# Nanobody variants against an Acinetobacter baumannii protein

The target, a probable Fe(2+)-trafficking protein: MSRQVFCRKYQKEMEGLDFAPFPGAKGQEFFENVSKQAWQEWLQHQTTLINEKRLNVFEPEAKKFLEEQREKFFNNDESVEKAEGWKPE

The starting binder, a 118-residue nanobody: QVQLVESGGGLVQAGGSLRLSCAASGFTSLIFVTAWFRRAPGKEREFVAAIFLESGETFYTDSVKGRFTISRDHAKNTVSLQMNSLRPEDTAVYYCATKLRYFPGFYWGQGTRVTVSA

A model of the two together, with the target as the first chain:
Amino acid sequence: MSRQVFCRKYQKEMEGLDFAPFPGAKGQEFFENVSKQAWQEWLQHQTTLINEKRLNVFEPEAKKFLEEQREKFFNNDESVEKAEGWKPE
Amino acid sequence: QVQLVESGGGLVQAGGSLRLSCAASGFTSLIFVTAWFRRAPGKEREFVAAIFLESGETFYTDSVKGRFTISRDHAKNTVSLQMNSLRPEDTAVYYCATKLRYFPGFYWGQGTRVTVSA
């Protein structure tokens, strides 16, 4: 039986993650408040950012940037970086 | 890509023990977390245990806590699941799965069968 969480991103009850998505207190917060679907969508968005901005994920500045974007994504922040190559008019 | 090979499954009587191993090869430097899942006959796959490879932090589903121990061996790129006090309800195919840092999905092994007889 899958566990249910009230997903912060979608503001409704949804299937939760099987375990924390990363260690520590922040990971536990995501485990309790973020759905499996929302986390998977973040991971796909993160992959797009890495590719579009050619980030070296081993560099501290890239890690910090991605952590900041994660917080914006899950706070529904409209300033979240969009994939390059797309030009909104 | 990452390849995972499980071993250690078999037939055991209730109350017994088994040790499963998961050996990883390929792009192992990005492996972030390794987990065990299981699928019992007629049921969906369910989470059993996970370990974050760098920190060593572990997670267990409630039904196995205190009986199963997940551990890692950095030198051999292996993760093990020690299963003690086995019950017939633990009968399942056990799968090793990994996530790579910054990638959205799990890479899965082919599974190893565990049968616990009454």

The site includes a target loop, D18 to G24, rich in phenylalanine and proline. It also takes in helical residues such as L43, Q46, T47, I50 and L66, and loop residues V57 and F58. All structures and outcomes here are computed predictions about the interface, not measurements.

Each variant is compared with the parent, the best design so far. Numbering is sequential along each chain and follows no antibody scheme.

## 1. A50→L/F106→M

Binder A50 in CDR2 and F106 in CDR3 both rest against target F19. What happens with leucine and methionine in their places?

Predicted binding is much weaker, and the variant has no reliable placement on the target. Leucine may crowd F19, or methionine may fit it less well than a flat ring.

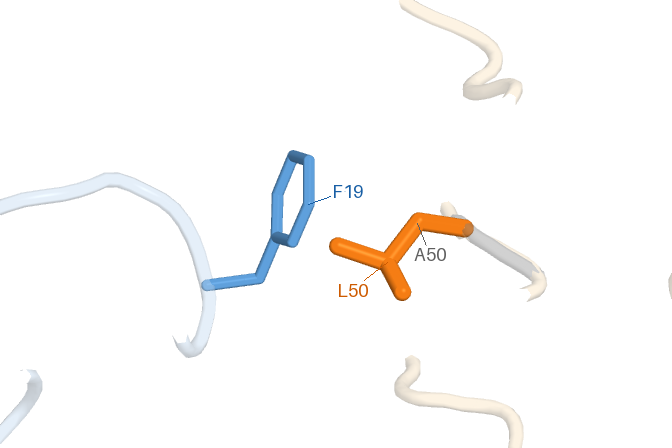
A50→L near target F19, overlaid on the parent's pose, with the old side chain gray, the new one orange and the target blue. Here and below, any dashes link polar atoms that lie close in one sampled model; only those that persist from model to model count as bonds in the text.

## 2. F52→H

Binder F52 in CDR2 lies against target F19, P21, F22 and P23. How does a smaller, more polar ring fare?

The substitution is predicted to weaken binding. H52 touches target A20, F22 and P23 and hydrogen-bonds to the A20 backbone, but leaves F19 and P21. Binder F32 gains contact with target P21, while binder E57 loses its hydrogen bond to target G24. The new contacts probably cannot repay those losses.

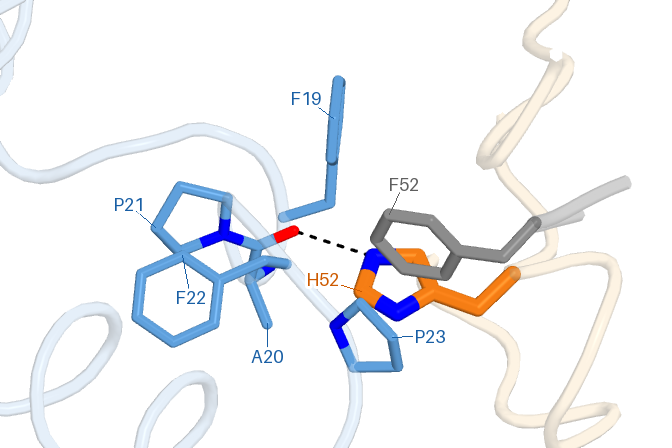
F52→H beside target residues F19 to P23.

## 3. F103→N/P104→Q

In the binder's CDR3, F103 has no consistent target contact and P104 sits against target L43. What do two amide side chains do here?

They are predicted to improve binding, and this variant becomes the parent. N103 grazes target L43, while Q104 meets L43 and Q44 and hydrogen-bonds to T47. Binder F32 also gains contact with target P23. The added contacts or the removal of an unused hydrophobic ring could help, but neither substitution is tested alone.

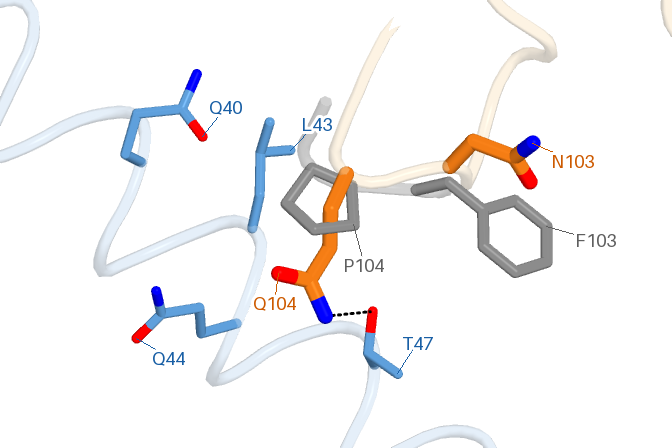
F103→N/P104→Q with target Q40, L43, Q44 and T47.

## 4. F32→L

Binder F32 in CDR1 contacts target F22 and P23. What follows when leucine replaces it?

Predicted binding is far weaker. L32 only brushes target P21 and P23, and binder E57 loses its packing against P23. Binder F59 gains contact with target F31, and binder Q104 hydrogen-bonds to the target L43 backbone. These changes suggest a shifted interface but do not explain so large a loss.

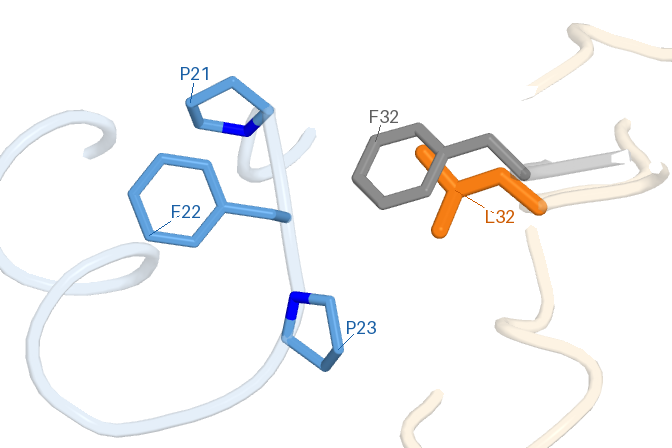
F32→L beside target P21, F22 and P23.

## 5. F32→L/E57→I

Binder F32 touches target F22 and P23, while E57 in CDR2 lies against P23 and hydrogen-bonds to the target G24 backbone. What if both become aliphatic?

The pair is predicted to impair binding severely, and no dependable pose emerges. Isoleucine's side chain cannot form a hydrogen bond, though F32→L is already costly alone.

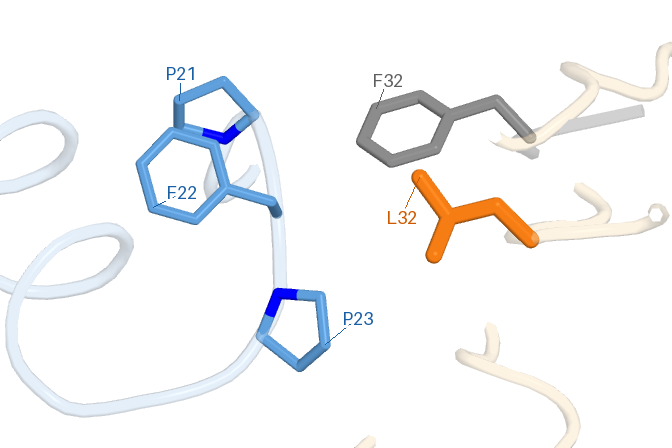
F32→L in this variant, with target P21, F22 and P23.

## 6. F59→R

Binder F59 in CDR2 covers target F19 and A20. How does arginine compare?

Predicted binding is much weaker, with the binder's position left uncertain. A flexible, charged side chain is probably a poor replacement for a ring against these nonpolar residues.

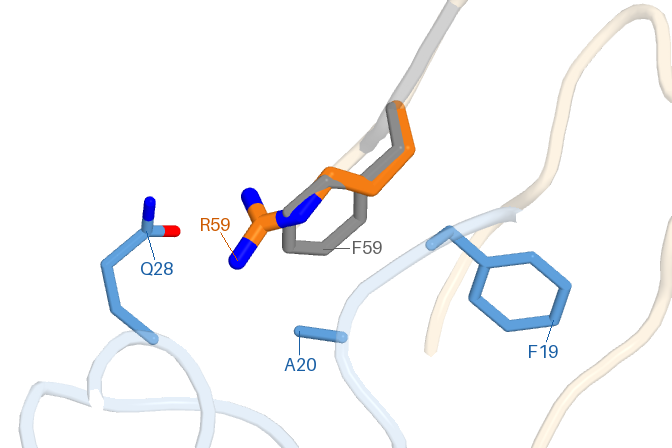
F59→R overlaid on the parent's pose, near target F19, A20 and Q28.

## 7. F52→L/Q104→K

Binder F52 spans target F19 and P21 to P23, while binder Q104 contacts target L43, Q44 and T47. What comes of leucine and lysine here?

Together they are predicted to weaken binding greatly. With no trustworthy pose, the new contacts are unknown. Leucine may cover less of the loop, and lysine may bring an unwelcome charge beside L43.

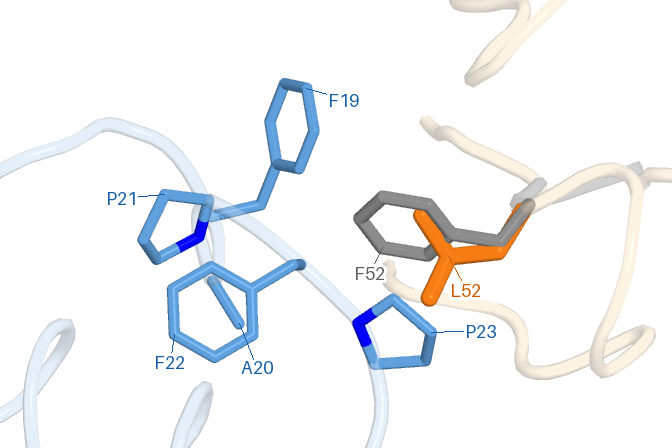
F52→L overlaid on the parent's pose, with target F19 to P23.

## 8. F52→L/Y102→A

Binder F52 sits on the target's proline-rich loop, and Y102 in CDR3 nestles among target Q46, I50, V57 and L66. What happens when both rings are replaced?

Predicted binding is far weaker, and the complex has no well-defined arrangement. Packing is probably lost on both surfaces, but each substitution's share is unknown.

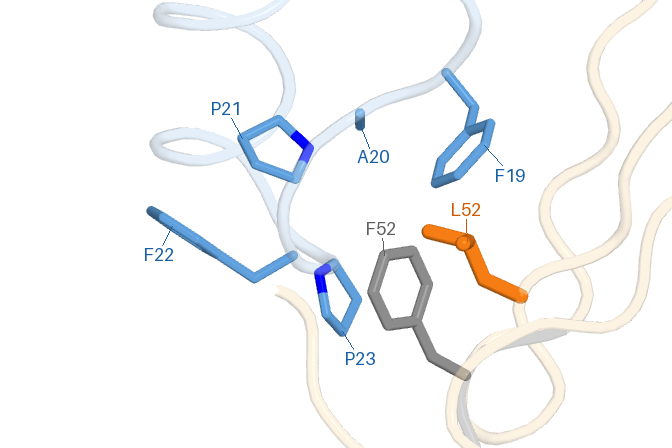
F52→L alongside target F19 to P23.

## 9. F52→L/Q104→T

Binder F52 contacts the target loop around P21, and binder Q104 hydrogen-bonds to target T47. How does leucine fare when paired with the short, polar threonine?

The variant is predicted to impair binding greatly and cannot be placed reliably. Every variant carrying F52→L shares this outcome, which points to the missing ring, although each has a second substitution.

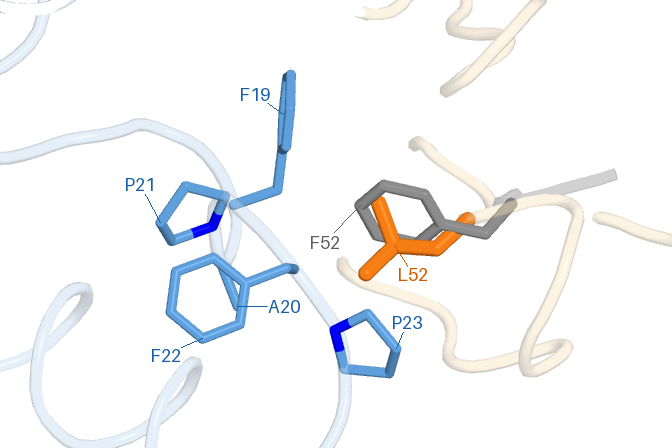
F52→L against the target loop from F19 to P23.

## 10. L100→G

Binder L100 in CDR3 makes no lasting contact with the target. Does removing its side chain matter?

Predicted binding is stronger, and G100 is carried into the new parent. Glycine makes no lasting contact either, so contacts do not explain the gain. Its backbone freedom may let CDR3 settle more comfortably.

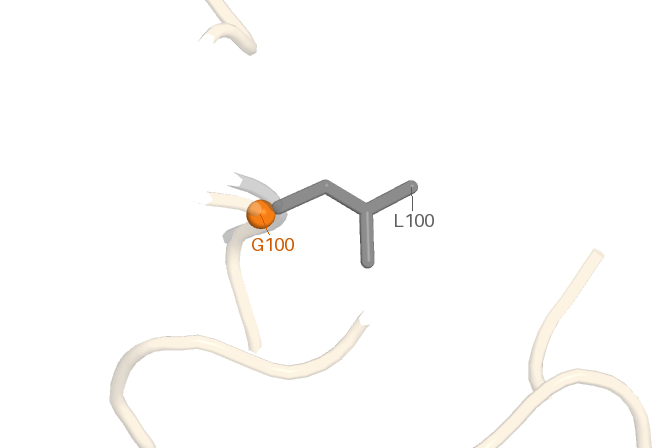
L100→G, with no target residue near enough to draw.

## 11. L30→Y/F32→Y

In the binder's CDR1, L30 grazes target F58 and F32 rests on target F22 and P23. What does tyrosine do at both positions?

Predicted binding is about the same, so the parent stays. Y30 has no consistent target contact, and Y32 lightly touches target P21, F22 and P23. The added hydroxyl groups appear to find no useful partner.

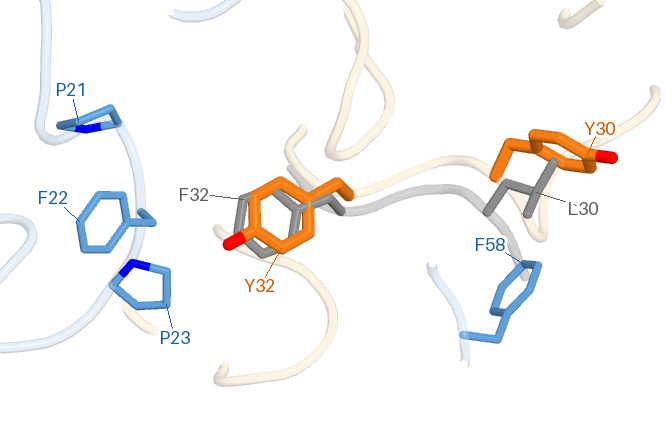
L30→Y/F32→Y with target P21, F22, P23 and F58.

## 12. Q104→Y/F106→I

Binder Q104 meets target L43, Q44 and T47, and binder F106 meets target F19. What if the first gains a ring and the second gives one up?

The combination is predicted to weaken binding sharply, leaving no credible pose. Tyrosine may be too bulky beside the helix, or branched isoleucine may fit F19 poorly.

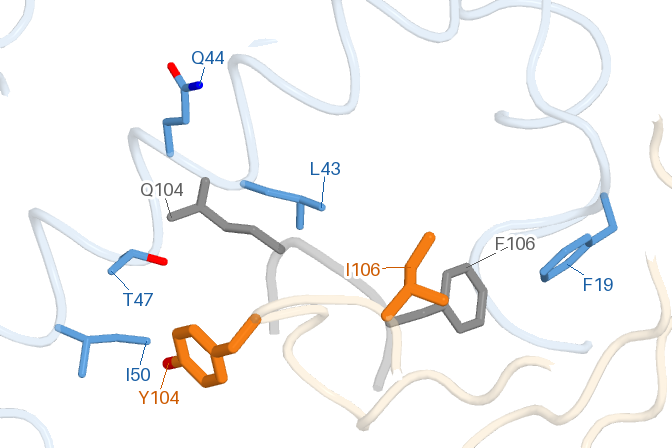
Q104→Y/F106→I with target F19, L43, Q44, T47 and I50.

## 13. S29→D/F32→D

Binder S29 in CDR1 has no regular target partner, whereas F32 contacts target F22 and P23. What is the effect of two aspartates?

Predicted binding is essentially unchanged, and the parent is kept. Neither aspartate holds a target contact. The ring at 32 thus seems dispensable in this setting, and the contacts do not explain why leucine was so costly in the earlier parent.

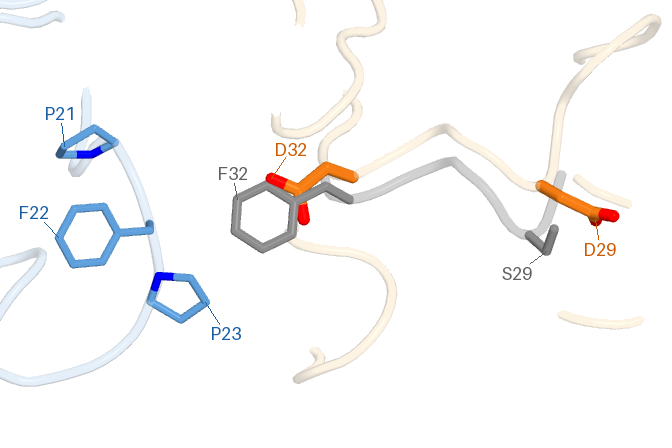
S29→D/F32→D near target P21, F22 and P23.

## 14. L30→W/E57→W

Binder L30 brushes target F58, and binder E57 touches target P23 and hydrogen-bonds to the G24 backbone. How do two tryptophans compare?

They are predicted to impair binding. W30 finds no stable contact, while W57 lies against target P23 and G24 without the hydrogen bond. Losing that bond is a plausible cause, though W30 may contribute.

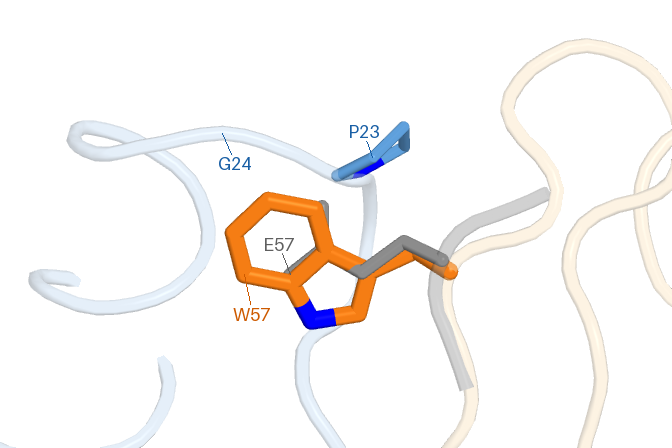
E57→W beside target P23 and G24.

## 15. R101→E/Q104→P

Binder R101 in CDR3 has no consistent target contact, while Q104 touches target L43 and Q44 and hydrogen-bonds to T47. What follows from reversing the charge at 101 and returning proline to 104?

The pair is predicted to strengthen binding and gives the new parent. E101 grazes target Q46, and P104 lightly touches target Q40, L43 and T47. Such faint contacts do not explain the gain, which might reflect altered charge or a stiffer loop. The T47 hydrogen bond appears not to be essential.

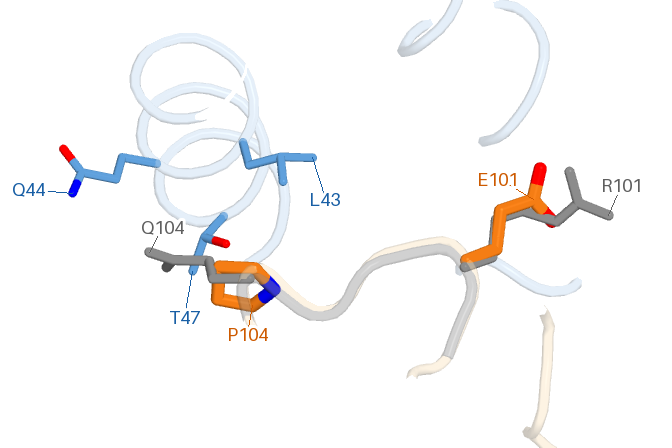
R101→E/Q104→P with target L43, Q44 and T47.

## 16. Y102→G

Binder Y102 sits among target Q46, I50, V57 and L66. What does glycine do at this CDR3 position?

Predicted binding is much weaker, with no reliable pose. Glycine probably leaves this largely hydrophobic patch uncovered and may also loosen the loop.

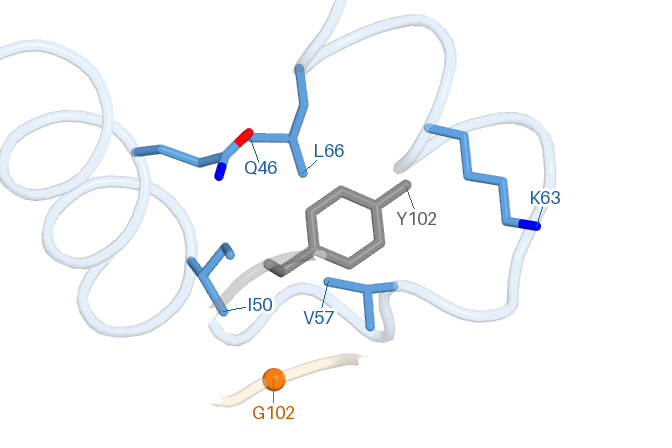
Y102→G overlaid on the parent's pose, with target Q46, I50, V57, K63 and L66.

## What this target wants from a binder

The best design overall is variant 15: QVQLVESGGGLVQAGGSLRLSCAASGFTSLIFVTAWFRRAPGKEREFVAAIFLESGETFYTDSVKGRFTISRDHAKNTVSLQMNSLRPEDTAVYYCATKGEYNPGFYWGQGTRVTVSA

It differs from the start by L100→G/R101→E/F103→N, and its predicted binding is far stronger. Its interface is modelled with confidence, yet none of these residues is a main contact, so their effect may be indirect.

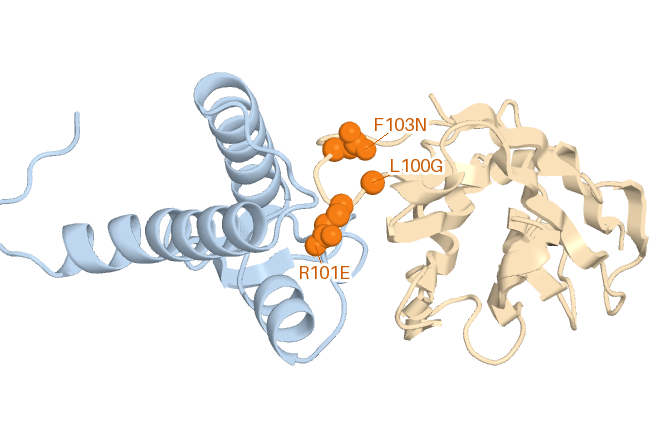
The final complex, with the target pale blue, the binder pale orange and side chains that differ from the start as orange spheres.

The predictions favor a nonpolar cradle for target F19, formed by binder V33, F47, A50, F52, F59 and F106, with F52 also covering target P21 to P23. They also favor a large side chain, here binder Y102, against target I50, V57 and L66. Single substitutions support keeping the rings at 52, 59 and 102. The case for a small A50, an aromatic F106 and an E57 that hydrogen-bonds to target G24 rests on paired substitutions.

Around binder Y102, the predictions favor G100, E101, N103 and P104. CDR1 tolerates some tyrosine and aspartate substitutions without gain. The changes they disfavor are leucine at 32, polar or charged replacements for the rings on target F19, and removal of the side chain at 102.